# Reading a minibinder's interface with a biotin ligase

The target is biotin--[biotin carboxyl-carrier protein] ligase from Alphaproteobacteria, possibly just one domain of it: MRRTERLFQIIQILRSTKAPITGRELADELEISLSTLYRDMAELHAQRIPITGEAGVGYVLDDGYDMPPLMFTPDELEAAALGAAWVASEADPSLSRAARDLVAKLSSAIPKELRPVVLNASSKPIQTRASVKERFDGALLRHAIRERYRLQLIYADHDGQVTDRLVWPLFIAFLDRTRYLVAWCETKQDYRHFKTERVQELKVLAEKYPSRRTALLKGWEEDTARRYSGQ

The starting binder is a helical protein of 79 residues: GDEEKRKKLMEFYLGLFGTLLREKESKGALAVAEIALKIAKDPQEAKSEIIKVFLEVSKEDDDPDFFVGMLYLLSKLRN

Here is the predicted structure of the unmutated complex.
Amino acid sequence: MRRTERLFQIIQILRSTKAPITGRELADELEISLSTLYRDMAELHAQRIPITGEAGVGYVLDDGYDMPPLMFTPDELEAAALGAAWVASEADPSLSRAARDLVAKLSSAIPKELRPVVLNASSKPIQTRASVKERFDGALLRHAIRERYRLQLIYADHDGQVTDRLVWPLFIAFLDRTRYLVAWCETKQDYRHFKTERVQELKVLAEKYPSRRTALLKGWEEDTARRYSGQ
Amino acid sequence: GDEEKRKKLMEFYLGLFGTLLREKESKGALAVAEIALKIAKDPQEAKSEIIKVFLEVSKEDDDPDFFVGMLYLLSKLRN
């Protein structure tokens, strides 16, 4: 988790309660060391976030604190709007809706004079073909990737033969309106790639896979280079 | 003249790239794609043509392992 995201989470935790929360309780909830938490609190104080705290009592966020508006340049806002528009046109329905909601939230979070940059962007993607339909909820797949859950796939190859696969999902590759799941396959003990349109059924299993996703991604890059470029 | 020669040479390398992809000759396909980028008058246009050939071949043959891997490696050329 990036430090910026962690600082934001501290503010959200403190906002959600009226009672003081101790440094130990915050550190435990965020799964960080107490020393890391104290550095984060020092940073929040440096940013003038009105957190009151004392040894043994805990931390409290001022009830009247509102987050300041996000500070973006016009180019950053236009890049975000164009990216969201691309996602809205190319992704599964649930992510497409999230992209549209993001634009609405972003426009309300920025200064009023910058809102036309988001709402009337100078660049727009033009959709030329319909997206390929999937037989599962894309949000389930993205959830499993984020949380490192094992997946069970019922997968039909191009010949129509149906196989049962246990995989560790790593990321979704977008290639010319086709989406591919890149995963480590338990059965094959190898990286495998699946057209998501050919997944007949997707079940998120209860257990997380044991490897770090970043380590598996690096292994995939190295294996790909070795297999196809001879490096 | 010379522009017609370049155009014919480019057509040759794009055709060879497609053939090597169909034969799963990944190292050769990458090398030919790199050559096509080097001889092109407009490298961005050549990259577009290389990707176009790649996409055509990838739709003829259902081999996600090969084509996702190859696309990743092609995306790293000239970076």

The site spans a strand surface (Leu175, Tyr180, Arg192, His193, Lys195), nearby loops (His158, Asp176) and a helical stretch from Trp220 to Ser229. The binder meets it with helices 2, 3 and 4 and the loop before helix 4. All structures and binding outcomes here come from computation, not lab measurement. Each design is built on the current lead, initially the starting binder, and compared with it.

## 1. L30M/P64V

Q: What would you expect L30M/P64V to do to binding, if anything?

A: Probably weaken it, so the starting binder stays. Binder Leu30 rests against target Ser229, whereas Met30 only grazes Tyr228. At the start of helix 4, Val64 keeps proline's contacts with target Tyr180 and His193 and adds Lys195, but binder Asp65 loses its backbone hydrogen bond to Tyr228. Proline's rigid ring may help position this helix, though either change could be responsible.

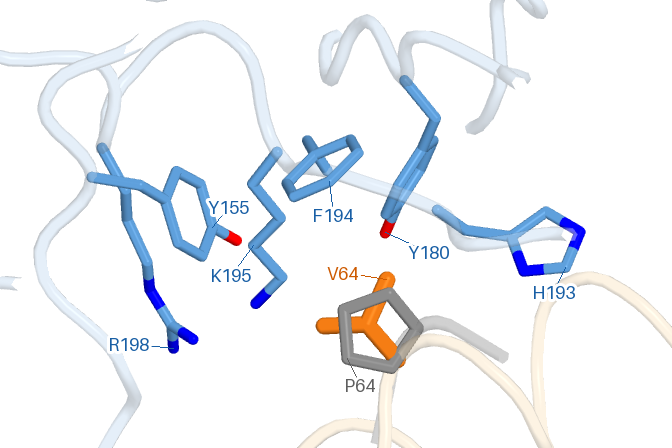
P64V beside target Tyr180, His193 and Lys195, with the old side chain in gray, the new one in orange and target residues in blue. The close-ups each come from a single predicted structure, whose polar contacts are dashed; the text counts only contacts that most of the models share.

## 2. F66L/V68T

Q: Is F66L/V68T an upgrade?

A: No, a large predicted downgrade, with no reliable binding pose. In the lead's helix 4, Phe66 lies against target Tyr228, and Val68 against Tyr180 and His193. Leucine gives up an aromatic ring, while threonine swaps a methyl for a hydroxyl. Either could spoil the nonpolar fit against these rings.

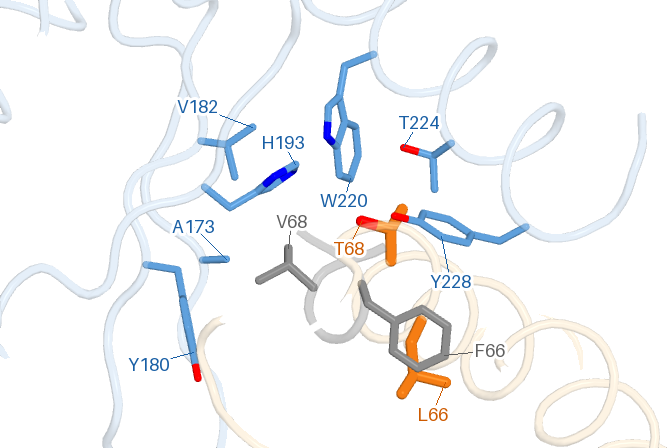
F66L/V68T laid onto the lead's pose, near target Tyr180, His193 and Tyr228.

## 3. L30F/L71Y

Q: Would you keep the L30F/L71Y variant or drop it?

A: Either way; predicted binding hardly shifts, and the lead stands. Binder Phe30 in helix 2 still touches target Ser229, and Tyr71 in helix 4 still touches Leu175. Both sites seem to have room for a ring, but the extra bulk finds no new partner.

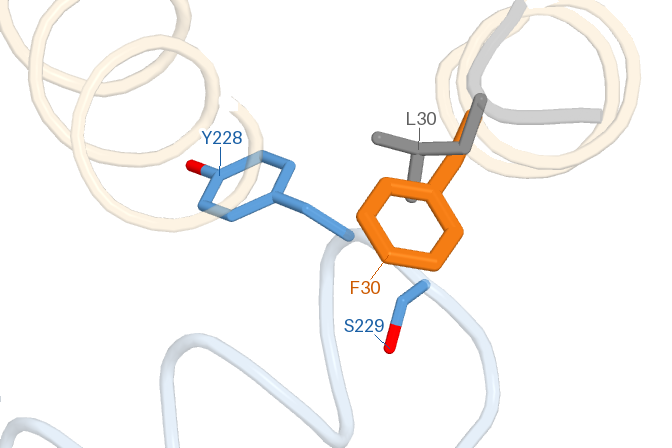
L30F beside target Tyr228 and Ser229.

## 4. P64Q/D65K

Q: How would you expect P64Q/D65K to affect binding?

A: Probably weaken it greatly, as no dependable pose emerges. Binder Asp65 forms a salt bridge with target Arg192 and hydrogen bonds with His193 and Tyr228. Lysine would put a positive charge beside that arginine, and glutamine removes Pro64's ring from against Tyr180. Proline and aspartate also suit a helix's first turn, so the binder's own shape may suffer.

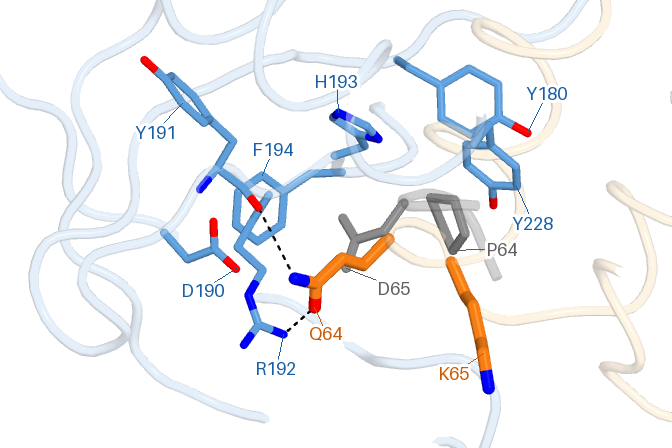
P64Q/D65K near target Tyr180, Arg192, His193 and Tyr228.

## 5. L55N/S58R

Q: Does L55N/S58R count as an upgrade?

A: Yes, a predicted upgrade, and it becomes the current lead. In helix 3, Ser58 has no lasting contact with the target. Arg58 lies along target Leu175, forms a salt bridge with Asp176 and hydrogen-bonds to Tyr180. Its long stem and charged tip suit this mix of nonpolar and acidic surface.

Binder Asn55 keeps leucine's contact with Asp176 but gives up Leu175, while Asp62 shifts from target His158 and Arg198 toward Tyr180. Arginine looks the likelier source of the gain, though the changes come together.

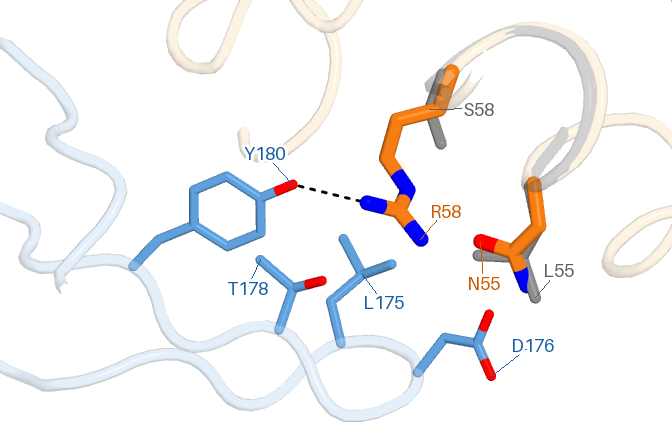
L55N/S58R beside target Leu175, Asp176, Thr178 and Tyr180.

## 6. K27R/L30R/P64K

Q: Would you keep or drop K27R/L30R/P64K?

A: Drop it; predicted binding suffers badly, with no trustworthy pose. Binder Lys27 and Leu30 both touch target Ser229, and Pro64 sits against Tyr180, His193 and Lys195. K27R preserves charge, but the other changes replace nonpolar side chains with positive ones. Repulsion between binder Lys64 and target Lys195 is one possible cause.

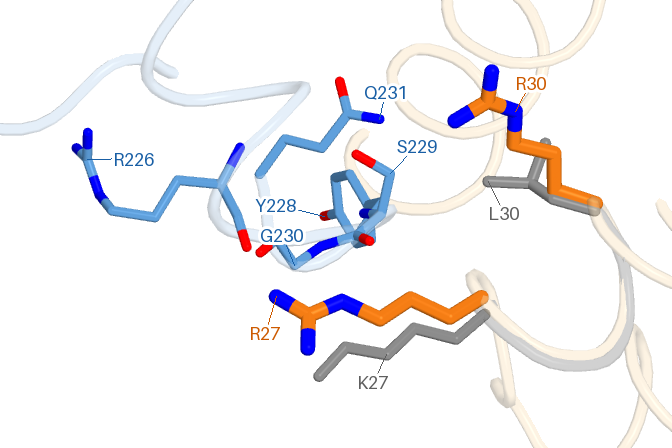
K27R/L30R laid onto the lead's pose, near target Tyr228, Ser229 and Gly230.

## 7. F54S/R58E/F67L

Q: What do you expect F54S/R58E/F67L to do to binding?

A: Probably weaken it sharply; the model cannot place this binder with confidence. Binder Phe54 and Arg58 both cover target Leu175, which Phe67 just brushes. Serine would strip away nonpolar cover, and glutamate would bring a like charge toward Asp176. Shrinking both phenylalanines might also loosen the binder's fold.

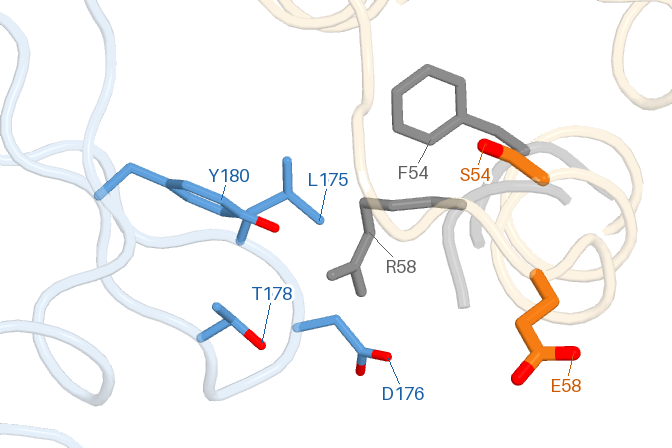
F54S/R58E laid onto the lead's pose, near target Leu175, Asp176 and Tyr180.

## 8. N55R/R58D

Q: Is N55R/R58D an upgrade?

A: No, a predicted downgrade. Binder Asp58 holds none of arginine's contacts with target Leu175, Asp176 and Tyr180. Arg55 only skims Asp176, and binder Lys59 loses its salt bridge to that residue. A positive charge one helical turn earlier apparently cannot make up for an acid at 58.

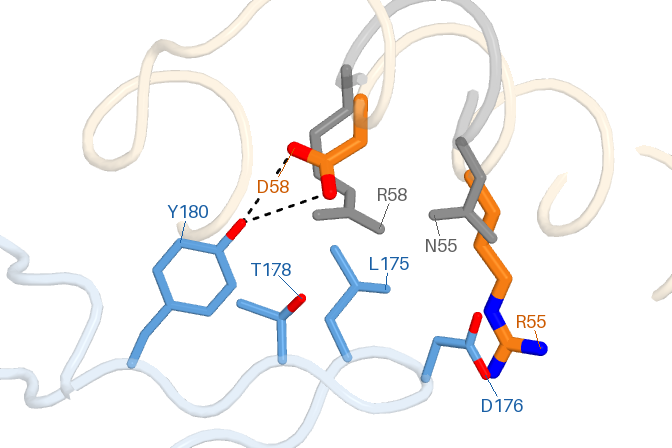
N55R/R58D beside target Leu175, Asp176 and Tyr180.

## 9. E3D/K27Q

Q: Keep the E3D/K27Q variant, or drop it?

A: Either way; computed binding is about the same, so the lead stays. Binder position 3, in helix 1, has no steady hold on the target with either acid. Gln27 touches target Ser229 as lysine does, though the backbone hydrogen bond to Tyr228 is missing. Positive charge seems unnecessary here.

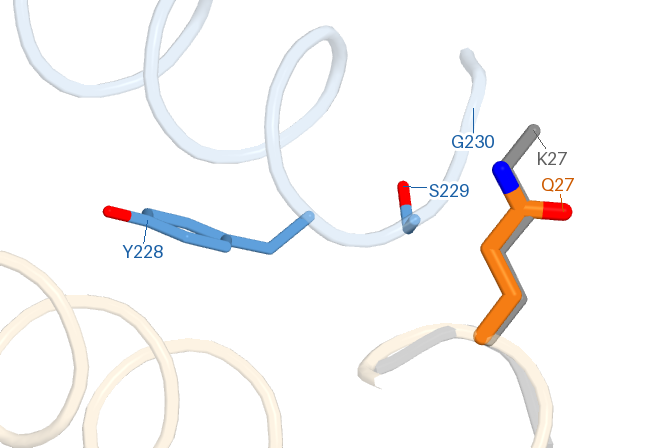
K27Q beside target Tyr228, Ser229 and Gly230.

## 10. K27Q/E49N/L71A

Q: What would you expect from K27Q/E49N/L71A?

A: Probably stronger binding, and this becomes the current lead. Binder Gln27 retains both the Ser229 contact and the backbone hydrogen bond to target Tyr228. Position 49, in helix 3, makes no lasting target contact before or after, and the smaller Ala71 still reaches Leu175.

These contacts don't explain the gain. K27Q brings no benefit in design 9, which hints at the other changes. Alanine might let the helices settle more closely, but nothing isolates it.

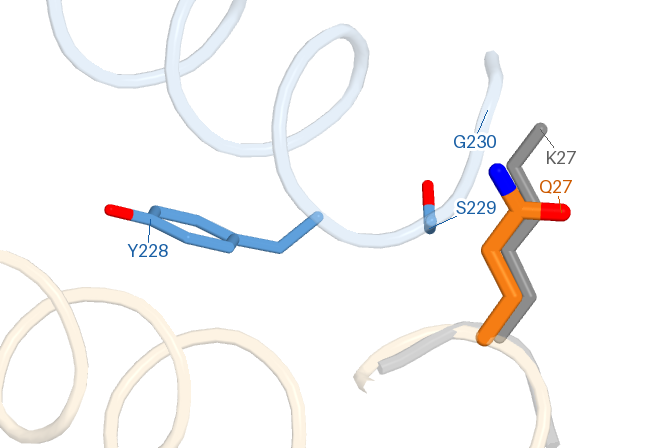
K27Q with target Tyr228, Ser229 and Gly230.

## 11. I39T/P43K/G69A

Q: Is I39T/P43K/G69A an upgrade?

A: No, more of a sidegrade in the prediction, and the lead is unchanged. Binder positions 39 and 43, in helices 2 and 3, stay clear of the target. In helix 4, Gly69 lightly brushes target His193, Thr224 and Tyr228, while Ala69 rests its methyl on Tyr228. The added contact brings no evident benefit.

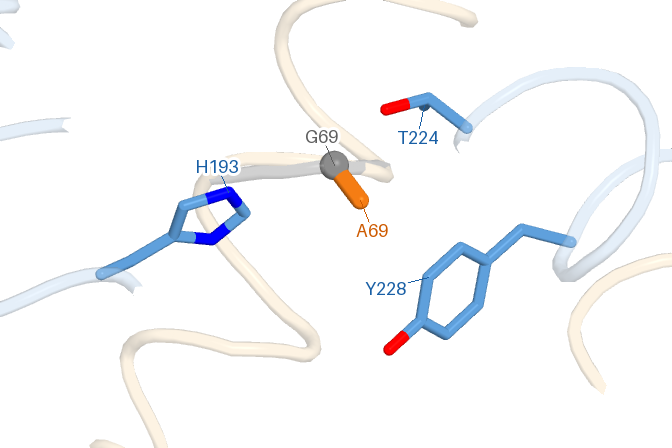
G69A among target His193, Thr224 and Tyr228.

## 12. D63E/F67L

Q: Would you keep D63E/F67L or drop it?

A: Drop it; predicted binding suffers. In the binder's loop, Asp63 touches target His158, but the longer Glu63 finds no steady partner. Leu67, like phenylalanine, only grazes the target. Farther off, binder Asn55 and Lys59 lose hold of Asp176, and Arg58 loses its hydrogen bond to Tyr180. These conservative changes may be nudging helix 3 out of place.

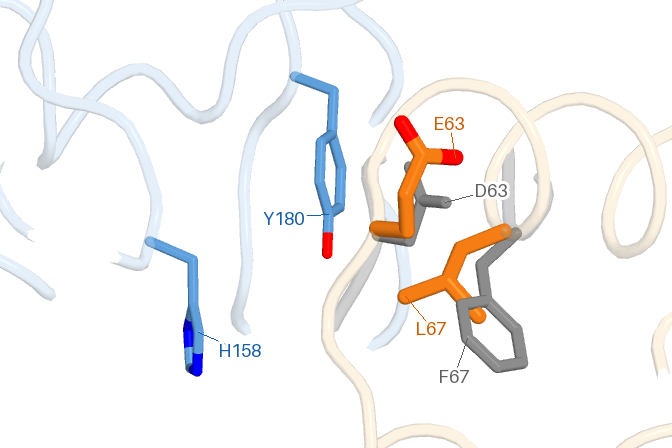
D63E/F67L near target His158 and Tyr180.

## 13. E3D/G18A/P43K

Q: What, if anything, would you expect E3D/G18A/P43K to do to binding?

A: Probably nothing, so the lead stays. Binder positions 3 and 18 lie in helix 1, and 43 in helix 3. None engages the target steadily before or after, which likely explains the tolerance.

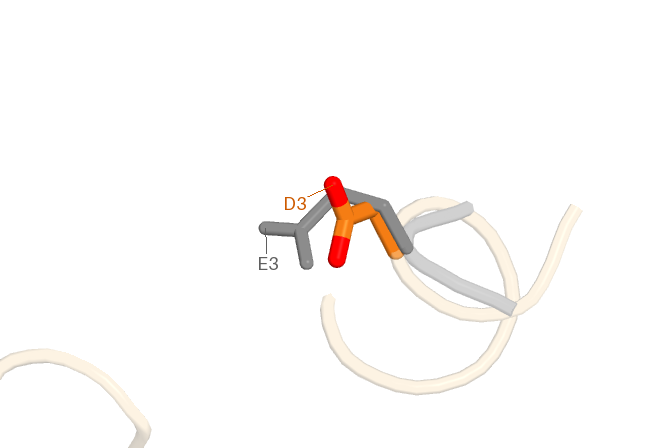
E3D, with no target residue close enough to be drawn.

## 14. E3D/P43K/G69A

Q: Is E3D/P43K/G69A an upgrade?

A: No, a predicted sidegrade, and it is not carried forward. Binder Asp3 and Lys43 remain off the interface, while Ala69 again meets target Tyr228. As in design 11, there seems to be room for a methyl but no reward for it.

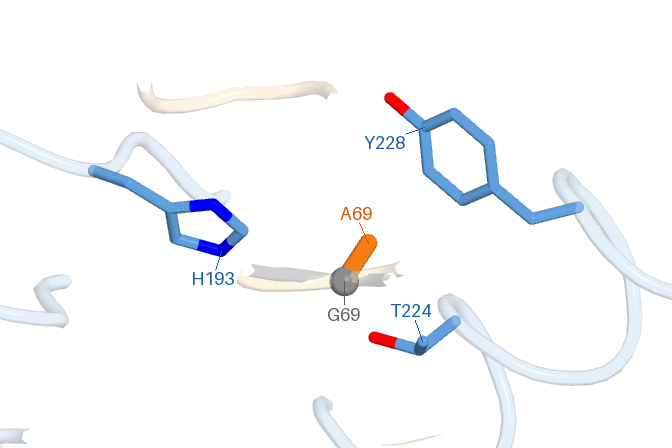
G69A beside target His193, Thr224 and Tyr228.

## 15. F54V/N55E/D65R

Q: Would you keep the F54V/N55E/D65R variant or drop it?

A: Drop it; predicted binding falls steeply. Binder Val54 loses phenylalanine's contact with target Leu175. Glu55 puts a negative charge next to Asp176, and binder Lys59 loses its salt bridge there.

Binder Arg65 trades aspartate's bridge with target Arg192 for bridges with Asp190 and Asp223, but sits close to the positive Arg227. Hydrogen bonds from the binder's loop to His158 also disappear. New salt bridges don't rescue this design, although the blame cannot be divided among its changes.

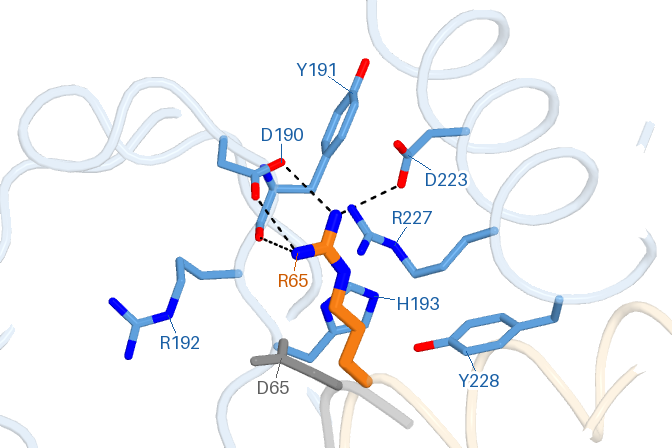
D65R among target Asp190, Arg192, Asp223 and Arg227.

## 16. R58N/M70K

Q: What effect on binding would you expect from R58N/M70K?

A: Probably a much weaker hold, with no convincing pose. In the lead, binder Arg58 reaches target Leu175, Asp176, Thr178 and Tyr180, a span that short, neutral asparagine is unlikely to cover. Met70 in helix 4 has only a glancing contact with Tyr228, but a lysine there might disturb the binder's own packing.

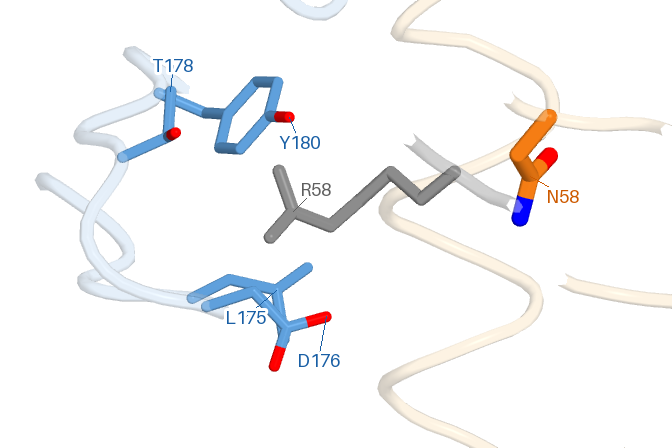
R58N near target Leu175, Asp176, Thr178 and Tyr180.

## 17. R58Q/A71L

Q: Is R58Q/A71L an upgrade?

A: No, the prediction is a downgrade. Binder Gln58 keeps the hydrogen bond to target Tyr180 but loses arginine's contacts with Leu175, Asp176 and Thr178. Asn55 and Lys59 also let go of Asp176. Leu71 touches Leu175, as alanine does. The missing charge is a plausible cause, though restoring leucine may contribute.

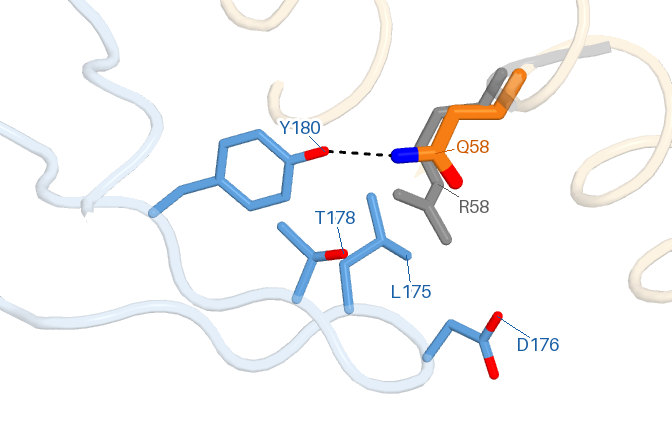
R58Q beside target Leu175, Asp176, Thr178 and Tyr180.

## What this target wants

The best overall is design 10, which carries K27Q/E49N/L55N/S58R/L71A and is predicted to bind far better than the start, with a confidently modelled interface: GDEEKRKKLMEFYLGLFGTLLREKESQGALAVAEIALKIAKDPQEAKSNIIKVFNEVRKEDDDPDFFVGMAYLLSKLRN

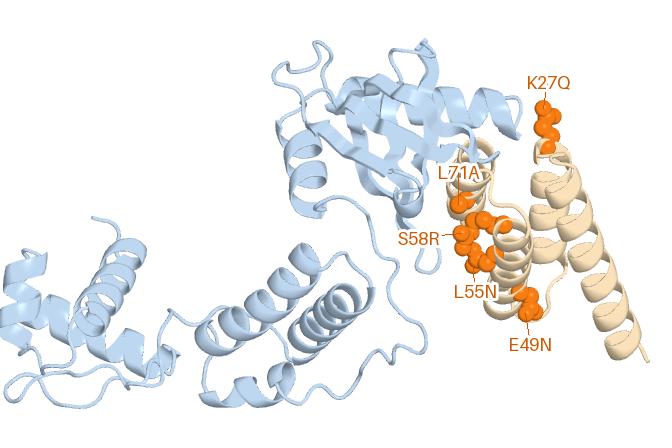
The whole final complex, with the target in pale blue, the binder in pale orange and side chains that differ from the start as orange spheres.

The predictions favor positive charge facing target Asp176, from binder Arg58 and Lys59, and nonpolar cover for Leu175 from Phe54. Alanine is enough at 71. In the binder's loop they favor aspartates, with Asp61 and Asp63 at target His158 and Asp62 at Lys195.

Along helix 4, they favor Pro64 and Val68 against target Tyr180 and His193, Asp65 paired with Arg192, and Phe66 on Tyr228. Binder Tyr72 and Leu73 supply bulky cover for the target's helix, though neither is varied. Ser26, Gln27 and Leu30 hold the edge at target Tyr228 and Ser229.

The predictions argue against acids at binder 55 or 58, positive residues at 64 or 65, and smaller replacements for the phenylalanines at 54, 66 and 67. Each of these warnings comes from combined changes, so they point to likely causes rather than proven ones.